Student: The target is an AraC family ligand binding domain-containing protein from Bacteroidales.

Target sequence: MDNTRDHKILFSEALKELVKSLKQRRLADVFRFVSFVAGESYGPHCHLRIELNYVKKGSCRILLEEGSVSFQEGDLMLLPPHVSHKFEAGEKGCTLMQLEFLPDK

Starting minibinder: MRIRSVPIGPLSRAAEARLEALADELEEEVKRVRGEDRFVVRNPRLRELLIRVVEEKARIVDRAIEEEEEEEAQ

Predicted structure:
């Protein structure tokens, strides 16, 4: 199955789009602070926007089609377009700093 | 769950220069990465550069929050 290959392609392309977004100085991009209390979850959902998350405080877990991944304070996650995901806050809750941007057409 | 969204408004020339320099460094690092990263950013140099992007954008937001607090105090 080519699932691993598909995810690598999507991740690499999301990185290139992020670089392009920075160079184009797209001021419409939105910076979000997202706070979850312990035990809270959000999702599953997916969207076209590319999502960069930084764990500012606490911890969380993200559930993807292929399994779950845990994040601790200081970790980074980059979600390409159309990747289904569900957030679950850790025992101390979680604060994310989140950048979302629309890929170029 | 609480979400606070801050639109990133016009940047100072200094902030633009810093973000542009980061974008250049990121572009070069993306070309070199033969990584196995999948959603989690584990490559140390890539991670460092992306954290700096997040920090630069966060600094802009902190300034807007500080300005809002000053206006409320008046």
């Amino acid at each position: 199955m080519d699932n691993t290959r598909d995810h690598k392609i999507l991740f690499s392309e999301a990185l290139k789009e992020l670089v392009k977004s920075l160079k184009q100085r797209r001021l419409a991009d939105v910076f979000r602070f997202v706070s979850f209390v312990a035990g809270e979850s959000y999702g599953p959902h997916c969207h076209l926007r590319i999502e960069l998350n930084y764990v500012k405080k606490g911890s969380c877990r993200i559930l993807l089609e292929e399994g779950s991944v845990s994040f601790q304070e200081g970790d980074l996650m980059l979600l390409p377009p159309h990747v289904s995901h569900k957030f679950e806050a850790g025992e101390k809750g979680c604060t994310l700093m989140q950048l979302e941007f629309l890929p170029d057409k | 769950m609480r979400i606070r969204s801050v639109p990133i408004g016009p940047l100072s020339r200094a902030a633009e220069a810093r973000l542009e320099a980061l974008a250049d460094e990121l572009e070069e690092e993306v070309k070199r990465v033969r990584g196995e990263d999948r959603f989690v950013v584990r490559n140390p140099r890539l991670r460092e550069l992306l954290i700096r992007v997040v920090e630069e954008k966060a600094r802009i937001v902190d300034r807007a929050i500080e300005e809002e607090e000053e206006e409320e105090a008046q």

Tutor: Every structure and binding effect discussed here is computed, not measured.

Student: How does P10G+F39I+V40A fare? Binder P10 has no steady contact, V40 rests on target F71, and F39 lies against target H7, L64, P80 and V83, with a backbone hydrogen bond to L78.

Tutor: Computed binding is about level, so the starting design remains the parent. I39 keeps the backbone bond and meets target L79 and P80, A40 still reaches F71, and G10 stays clear. The retained backbone pairing may help the loop tolerate smaller side chains.

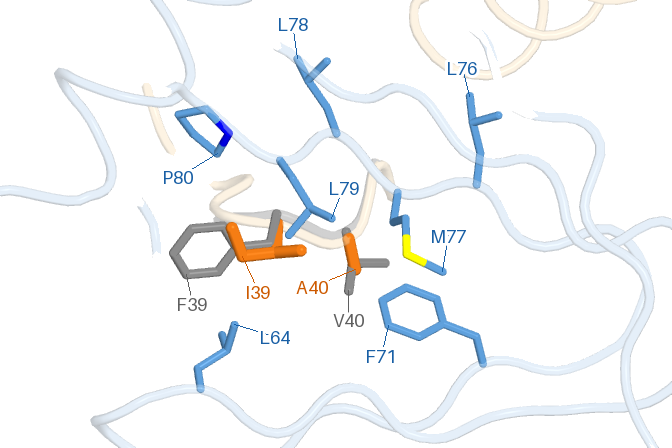
F39I and V40A near target F71, L78, L79 and P80, with old side chains gray, new ones orange and target residues blue. Each close-up shows one of several predicted models, with close polar atoms joined by dashes; a bond that most other predictions lack is treated as absent in the text.

Student: What about P7S+D24Y+E27P? P7 grazes target D29, while D24 and E27 form salt bridges with target K23, and E27 also contacts V19.

Tutor: This candidate is computed to be strongly unfavorable, with no reliable placement on the target. It removes the acids facing K23 and puts proline inside a helix. Either could hurt, but their effects cannot be separated.

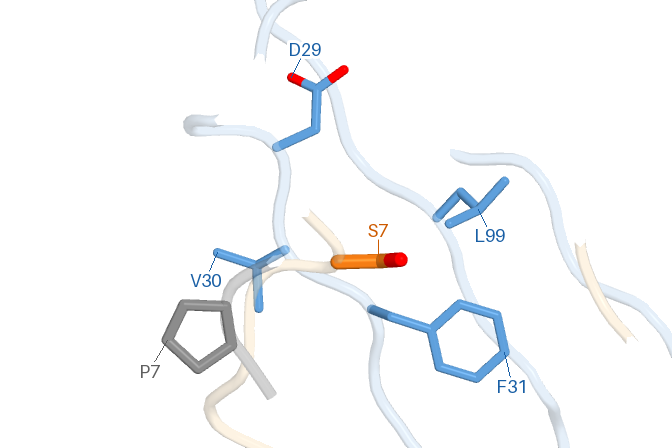
P7S, overlaid on the parent's pose, near target D29, V30 and F31.

Student: And F39Y, adding a hydroxyl to the ring beside target H7, L64, P80 and V83?

Tutor: Predicted binding hardly moves. Y39 hydrogen-bonds to target E66 but leaves H7, perhaps an even trade.

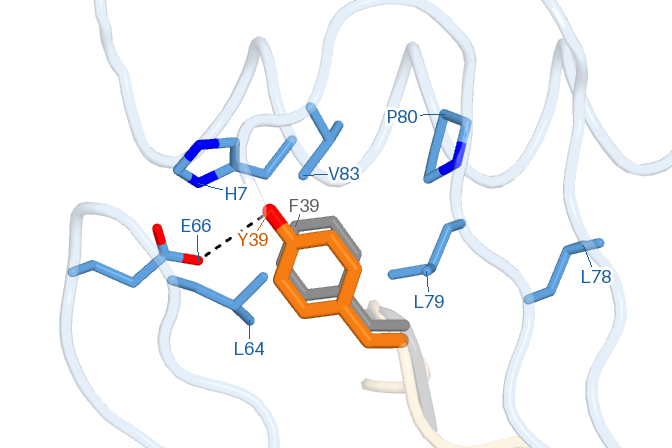
F39Y among target H7, L64, E66, P80 and V83.

Student: R47, in the binder's second helix, hydrogen-bonds to the backbone of target G74. What does R47F do?

Tutor: It is computed to be roughly neutral. F47 leans on target L76 instead, so nonpolar contact may compensate for the missing bond.

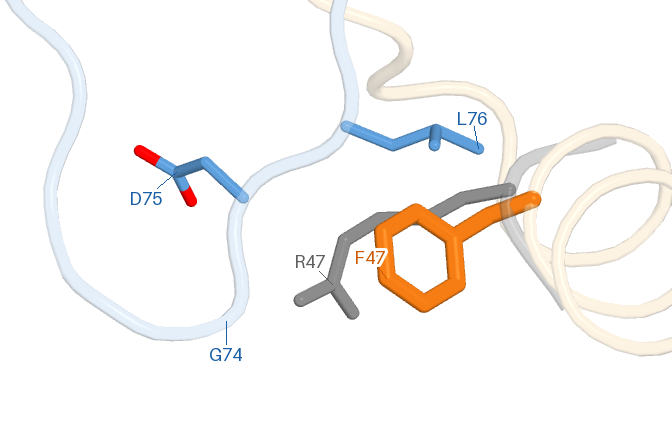
R47F beside target G74, D75 and L76.

Student: Next is A23F+R38A+F39D. A23 sits against target L22 and K23, R38 pairs with target E66, and F39 occupies the patch around P80.

Tutor: Computed binding goes down sharply, and no dependable complex emerges. An acid on that largely nonpolar patch is a plausible cause, as are crowding at binder position 23 and the missing salt bridge.

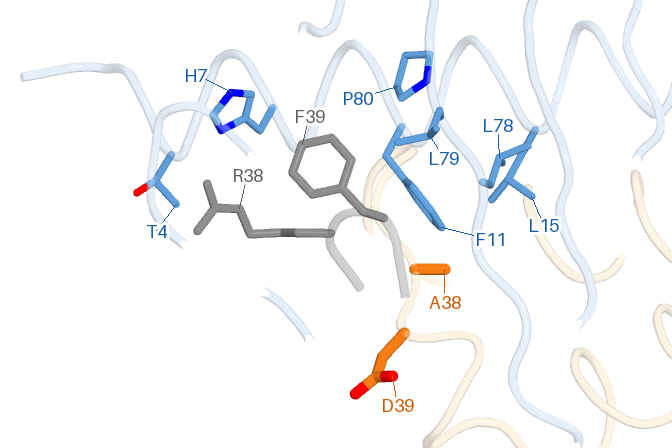
R38A and F39D, overlaid on the parent's pose, near target H7, F11, L78 and P80.

Student: How about L19V+L26H+R47Q? Binder L19 brushes target L22, L26 brushes target L18, V19 and L22, and R47 bonds to G74.

Tutor: It is predicted to bind far more weakly, and its position is uncertain. The few contacts at stake do not explain that. Replacing the leucines might disturb the binder's first helix.

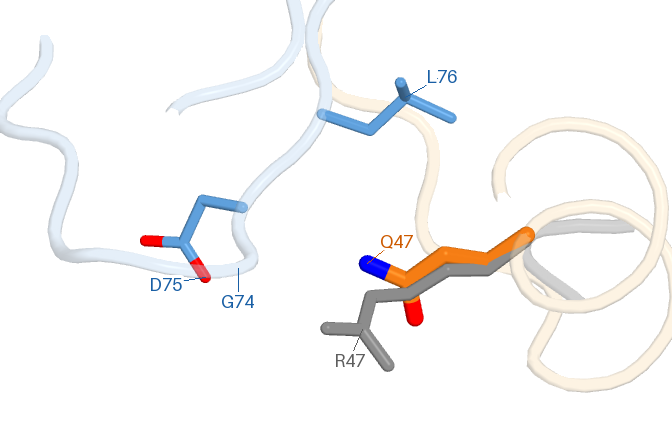
R47Q near target G74, D75 and L76.

Student: And I3V+L11S+V53W? I3 lies on target R32 and V34, L11 has no lasting contact, and V53 meets target L22.

Tutor: The prediction is essentially unchanged. V3 keeps the same partners, S11 stays free, and W53 adds target L99 as binder K57 loses it. The larger ring may simply take over a neighbor's contact.

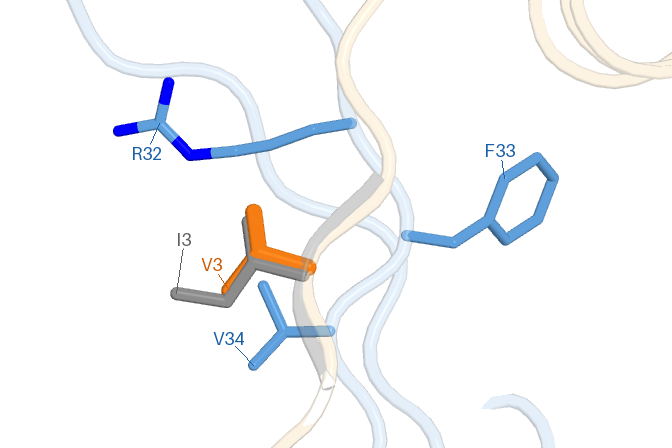
I3V against target R32, F33 and V34.

Student: What if F39V shrinks the side chain that spans target H7, L64, P80 and V83?

Tutor: Computed binding holds steady. V39 contacts target L64, F71 and L79 and preserves the L78 backbone bond, so a small nonpolar residue apparently finds another fit in this parent.

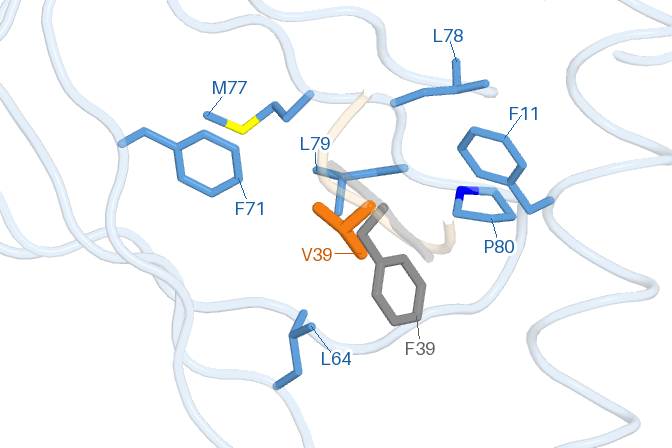
F39V among target L64, F71, L78 and L79.

Student: Then E20D+R47Q+K57R? E20 pairs with target R25, R47 bonds to G74, and K57 lies across target F31 and L99.

Tutor: Together they are computed to be about neutral. Each new residue keeps its predecessor's partners, probably because the relevant chemistry survives. Q47 being tolerated here also casts suspicion on the leucine swaps in L19V+L26H+R47Q.

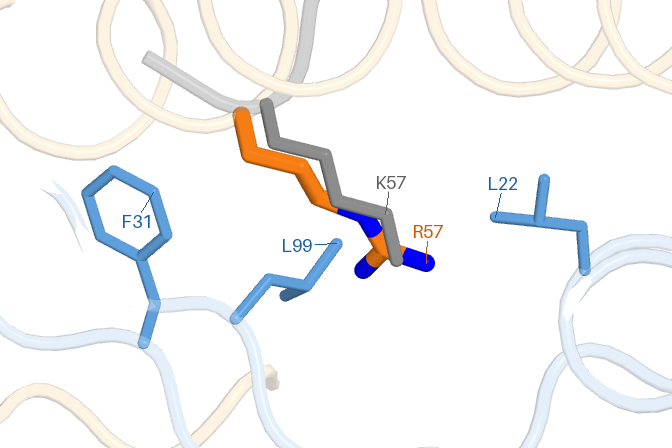
K57R near target L22, F31 and L99.

Student: What happens with L26F, where leucine only skims target L18, V19 and L22?

Tutor: Computed binding goes down. F26 presses on target V19 and L22, but elsewhere binder D37 leaves F11 and R38 loses E66. The bulkier ring may shift how the binder sits.

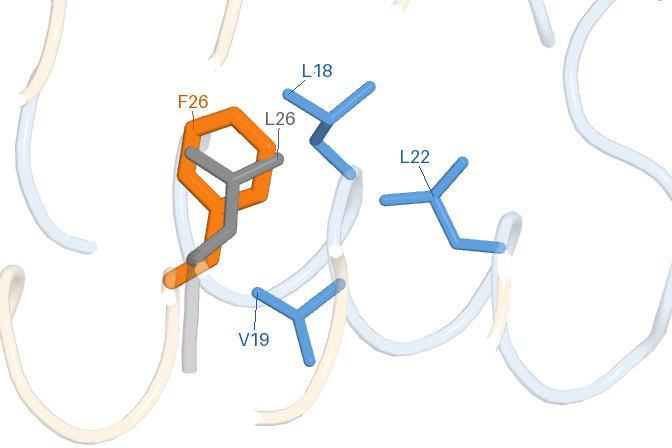
L26F facing target L18, V19 and L22.

Student: D37, in the loop between the binder's helices, touches target F11. How does D37E compare?

Tutor: It is predicted to bind more tightly and becomes the parent. E37 itself has no steady contact. Instead, binder E36 takes over F11, V30 reaches target K16, and R38 bonds to the backbone of target S68, while the salt bridges from E20 and R38 disappear. The loop may settle better, though the contacts give no clear explanation.

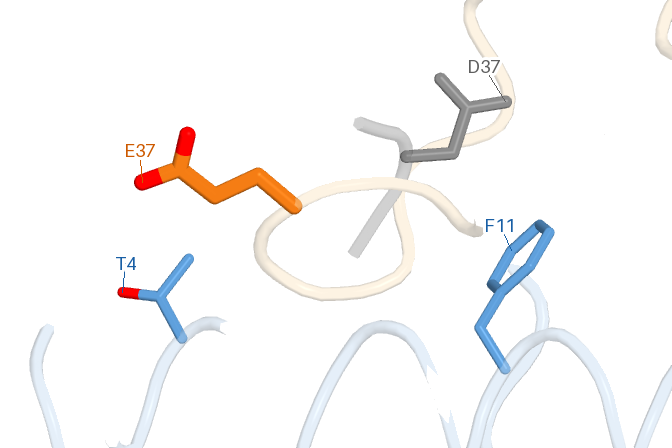
D37E near target T4 and F11.

Student: On that parent, what about L26K? The leucine lightly touches target V19 and L22.

Tutor: The swap is computed to be highly unfavorable, leaving no credible bound arrangement. A charge may be costly beside those nonpolar residues or within the binder's own fold. Given the phenylalanine result, this position seems sensitive to both shape and polarity.

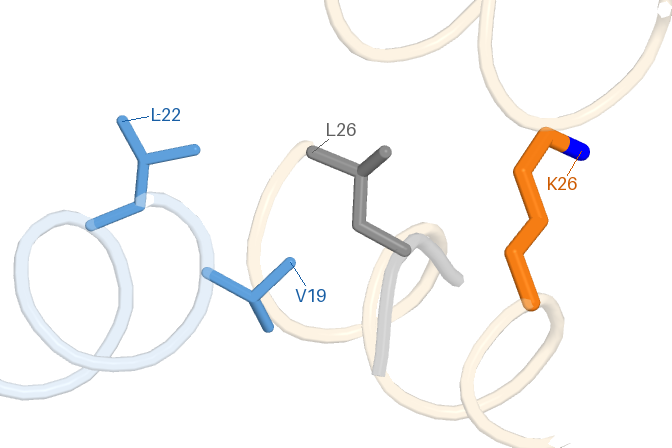
L26K beside target V19 and L22.

Student: And F39I by itself? F39 now contacts target H7, F11, L64, L79, P80 and V83.

Tutor: This candidate is predicted to bind more weakly. I39 retains only L79 and the L78 backbone bond. Smaller nonpolar residues were tolerated in the starting design, so the ring may matter more now that it covers a broader surface.

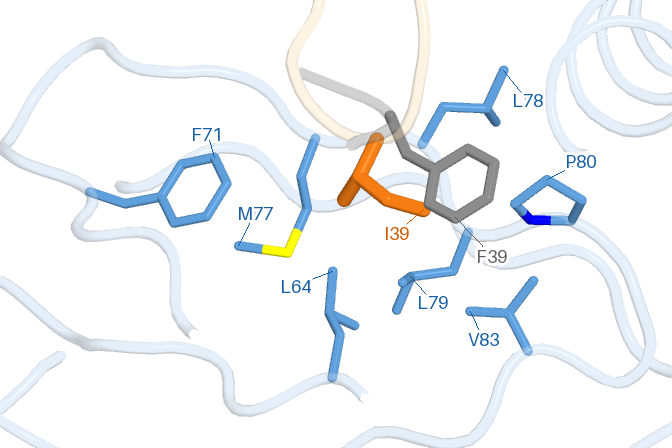
F39I among target L64, L78, L79, P80 and V83.

Student: What does L19K do? Binder L19 only just reaches target L22.

Tutor: There is little change in computed binding. K19 lies along L22 and hydrogen-bonds to the backbone of target Q24, while binder I8 loses its hold on target D29. The gains and losses may cancel.

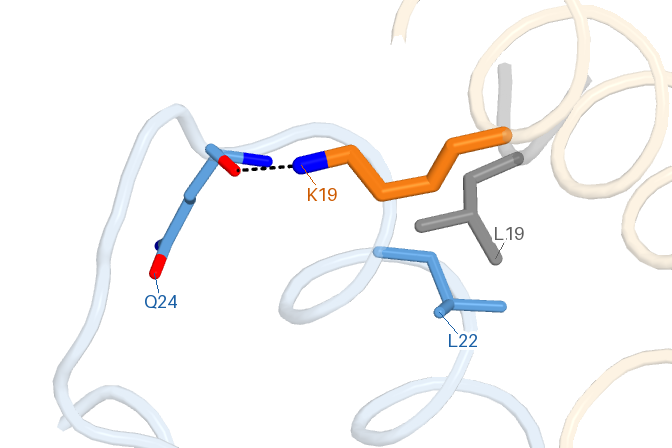
L19K near target L22 and Q24.

Student: How about A23I+R38Q+V41Q? A23 touches target L22 and K23, and R38 meets S68 and V69. V41 nestles against target F11, L76 and M77, with a backbone bond to L76.

Tutor: The combination is computed to be unfavorable. I23 keeps its partners, but both glutamines make only glancing contact, and the L76 backbone bond is gone. Loosening this loop is a likely cause, though no single swap can be blamed.

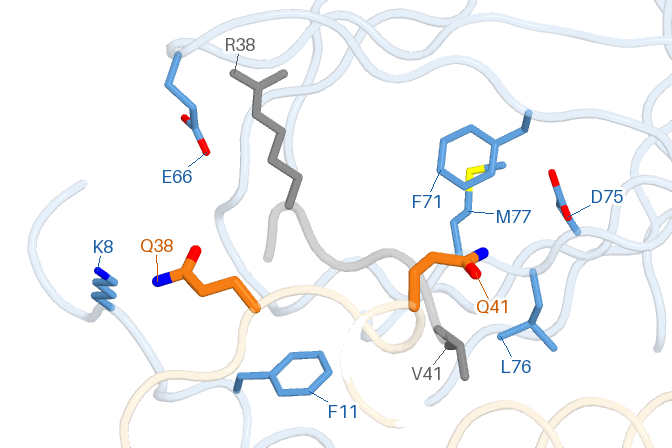
R38Q and V41Q near target K8, F11, F71 and L76.

Student: Binder M1 rests on target V34, F36 and Y42 and makes a backbone hydrogen bond to E40. What about M1P?

Tutor: Computed binding goes up, and the swap is carried forward. P1 sits against all of those residues without the hydrogen bond, and binder I3 now reaches Y42. A compact, rigid ring may suit this aromatic surface and steady the start of the strand.

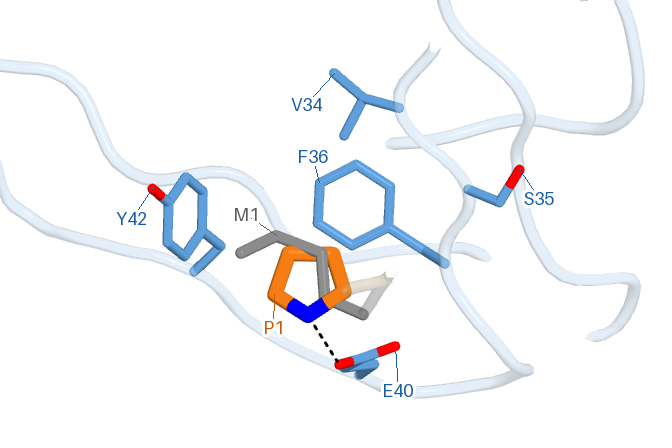
M1P against target V34, F36, E40 and Y42.

Student: How does F39Y fare in this parent, where F39 touches target H7, L10, F11, L64, L79, P80 and V83?

Tutor: Here it is predicted to bind more weakly. Y39 hydrogen-bonds to H7 but gives up L10, F11 and L79. The same swap was neutral earlier, perhaps because phenylalanine then had less nonpolar contact to lose.

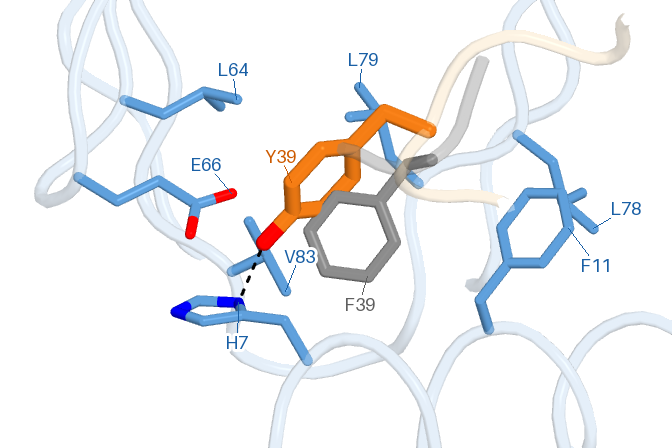
F39Y among target H7, F11, L64, L79 and V83.

Student: What about P7E+V54I+V61A? P7 grazes target D29 and V30, V54 contacts target F31, L52, Y54 and M97, and V61 lies on F31 and F33.

Tutor: The set is computed to be favorable and becomes the parent. E7 remains peripheral, I54 keeps its partners except F31, and A61 keeps both rings. Binder R4 gains target F33, and A58 gains M97. Redistributing bulk may seat the second helix better on the target's sheet, but the credit belongs to the set.

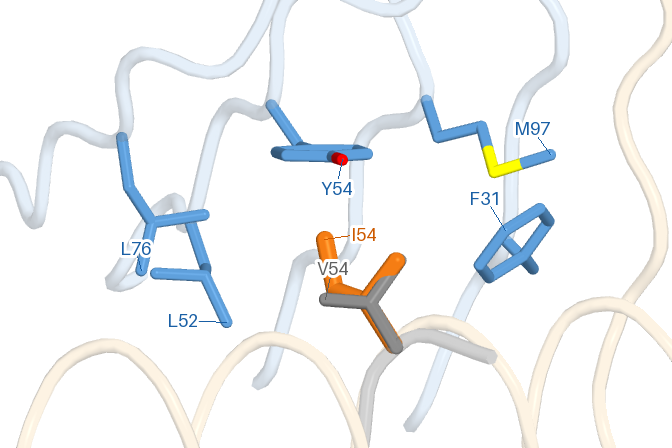
V54I among target F31, L52, Y54 and M97.

Student: And E20D+R38S+D62A? E20 barely reaches target R25, R38 leans on V69, and D62 skims F33.

Tutor: Predicted binding stays about the same, so the parent is kept. D20 forms a salt bridge with R25, while S38 and A62 touch the target only lightly. These positions seem to contribute little in this setting.

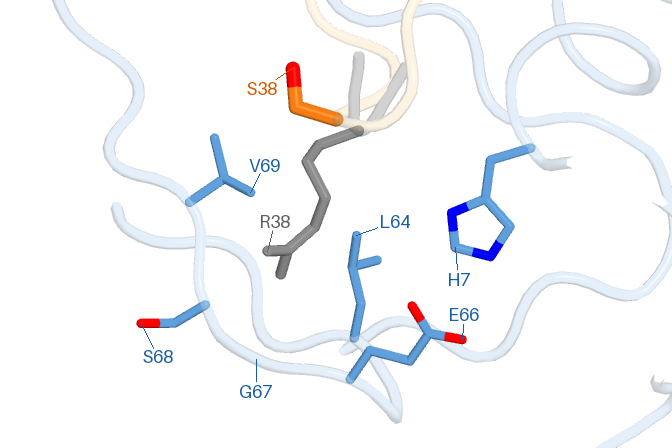
R38S near target E66, S68 and V69.

Student: Which design comes out best overall?

Tutor: The one carrying M1P+P7E+D37E+V54I+V61A, which is predicted to bind far more tightly than the start, with a confidently modelled interface.

Final sequence: PRIRSVEIGPLSRAAEARLEALADELEEEVKRVRGEERFVVRNPRLRELLIRVIEEKARIADRAIEEEEEEEAQ

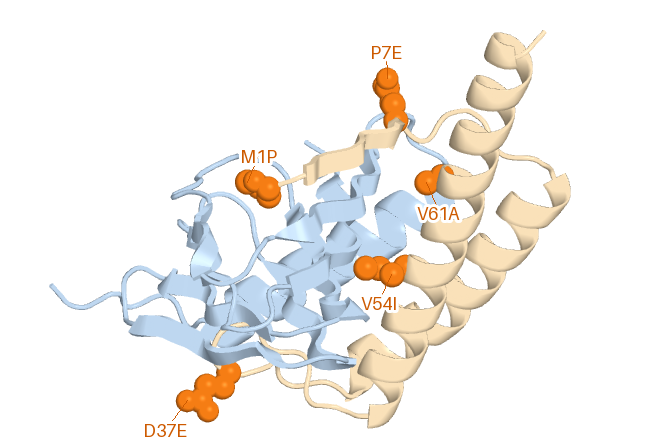
The final complex, with the target pale blue, the binder pale orange and side chains that differ from the start as orange spheres.

Student: So what does this target want from a binder?

Tutor: The predictions favor an opening strand and loop whose backbone pairs with target S35, F33, F31 and D29, led by proline against target F36 and Y42. In the binder's central loop, they favor glutamate at 37, phenylalanine at 39 and a nonpolar residue such as valine at 41, with backbone bonds to target L78 and L76.

The binder's second helix presents nonpolar side chains to target F31, F33, L52, Y54 and M97, with I54 and A61 favored as part of a set. Its first helix keeps leucine at 26 and acids at 24 and 27 facing target K23, although those acids are never tested alone. Binder positions 20 and 47 are more forgiving.

The predictions argue against lysine or phenylalanine at binder 26, and against isoleucine or tyrosine at 39 once the ring is broadly engaged. Proline within the first helix, aspartate at 39 and glutamine at 41 are also suspect, though only from combined swaps.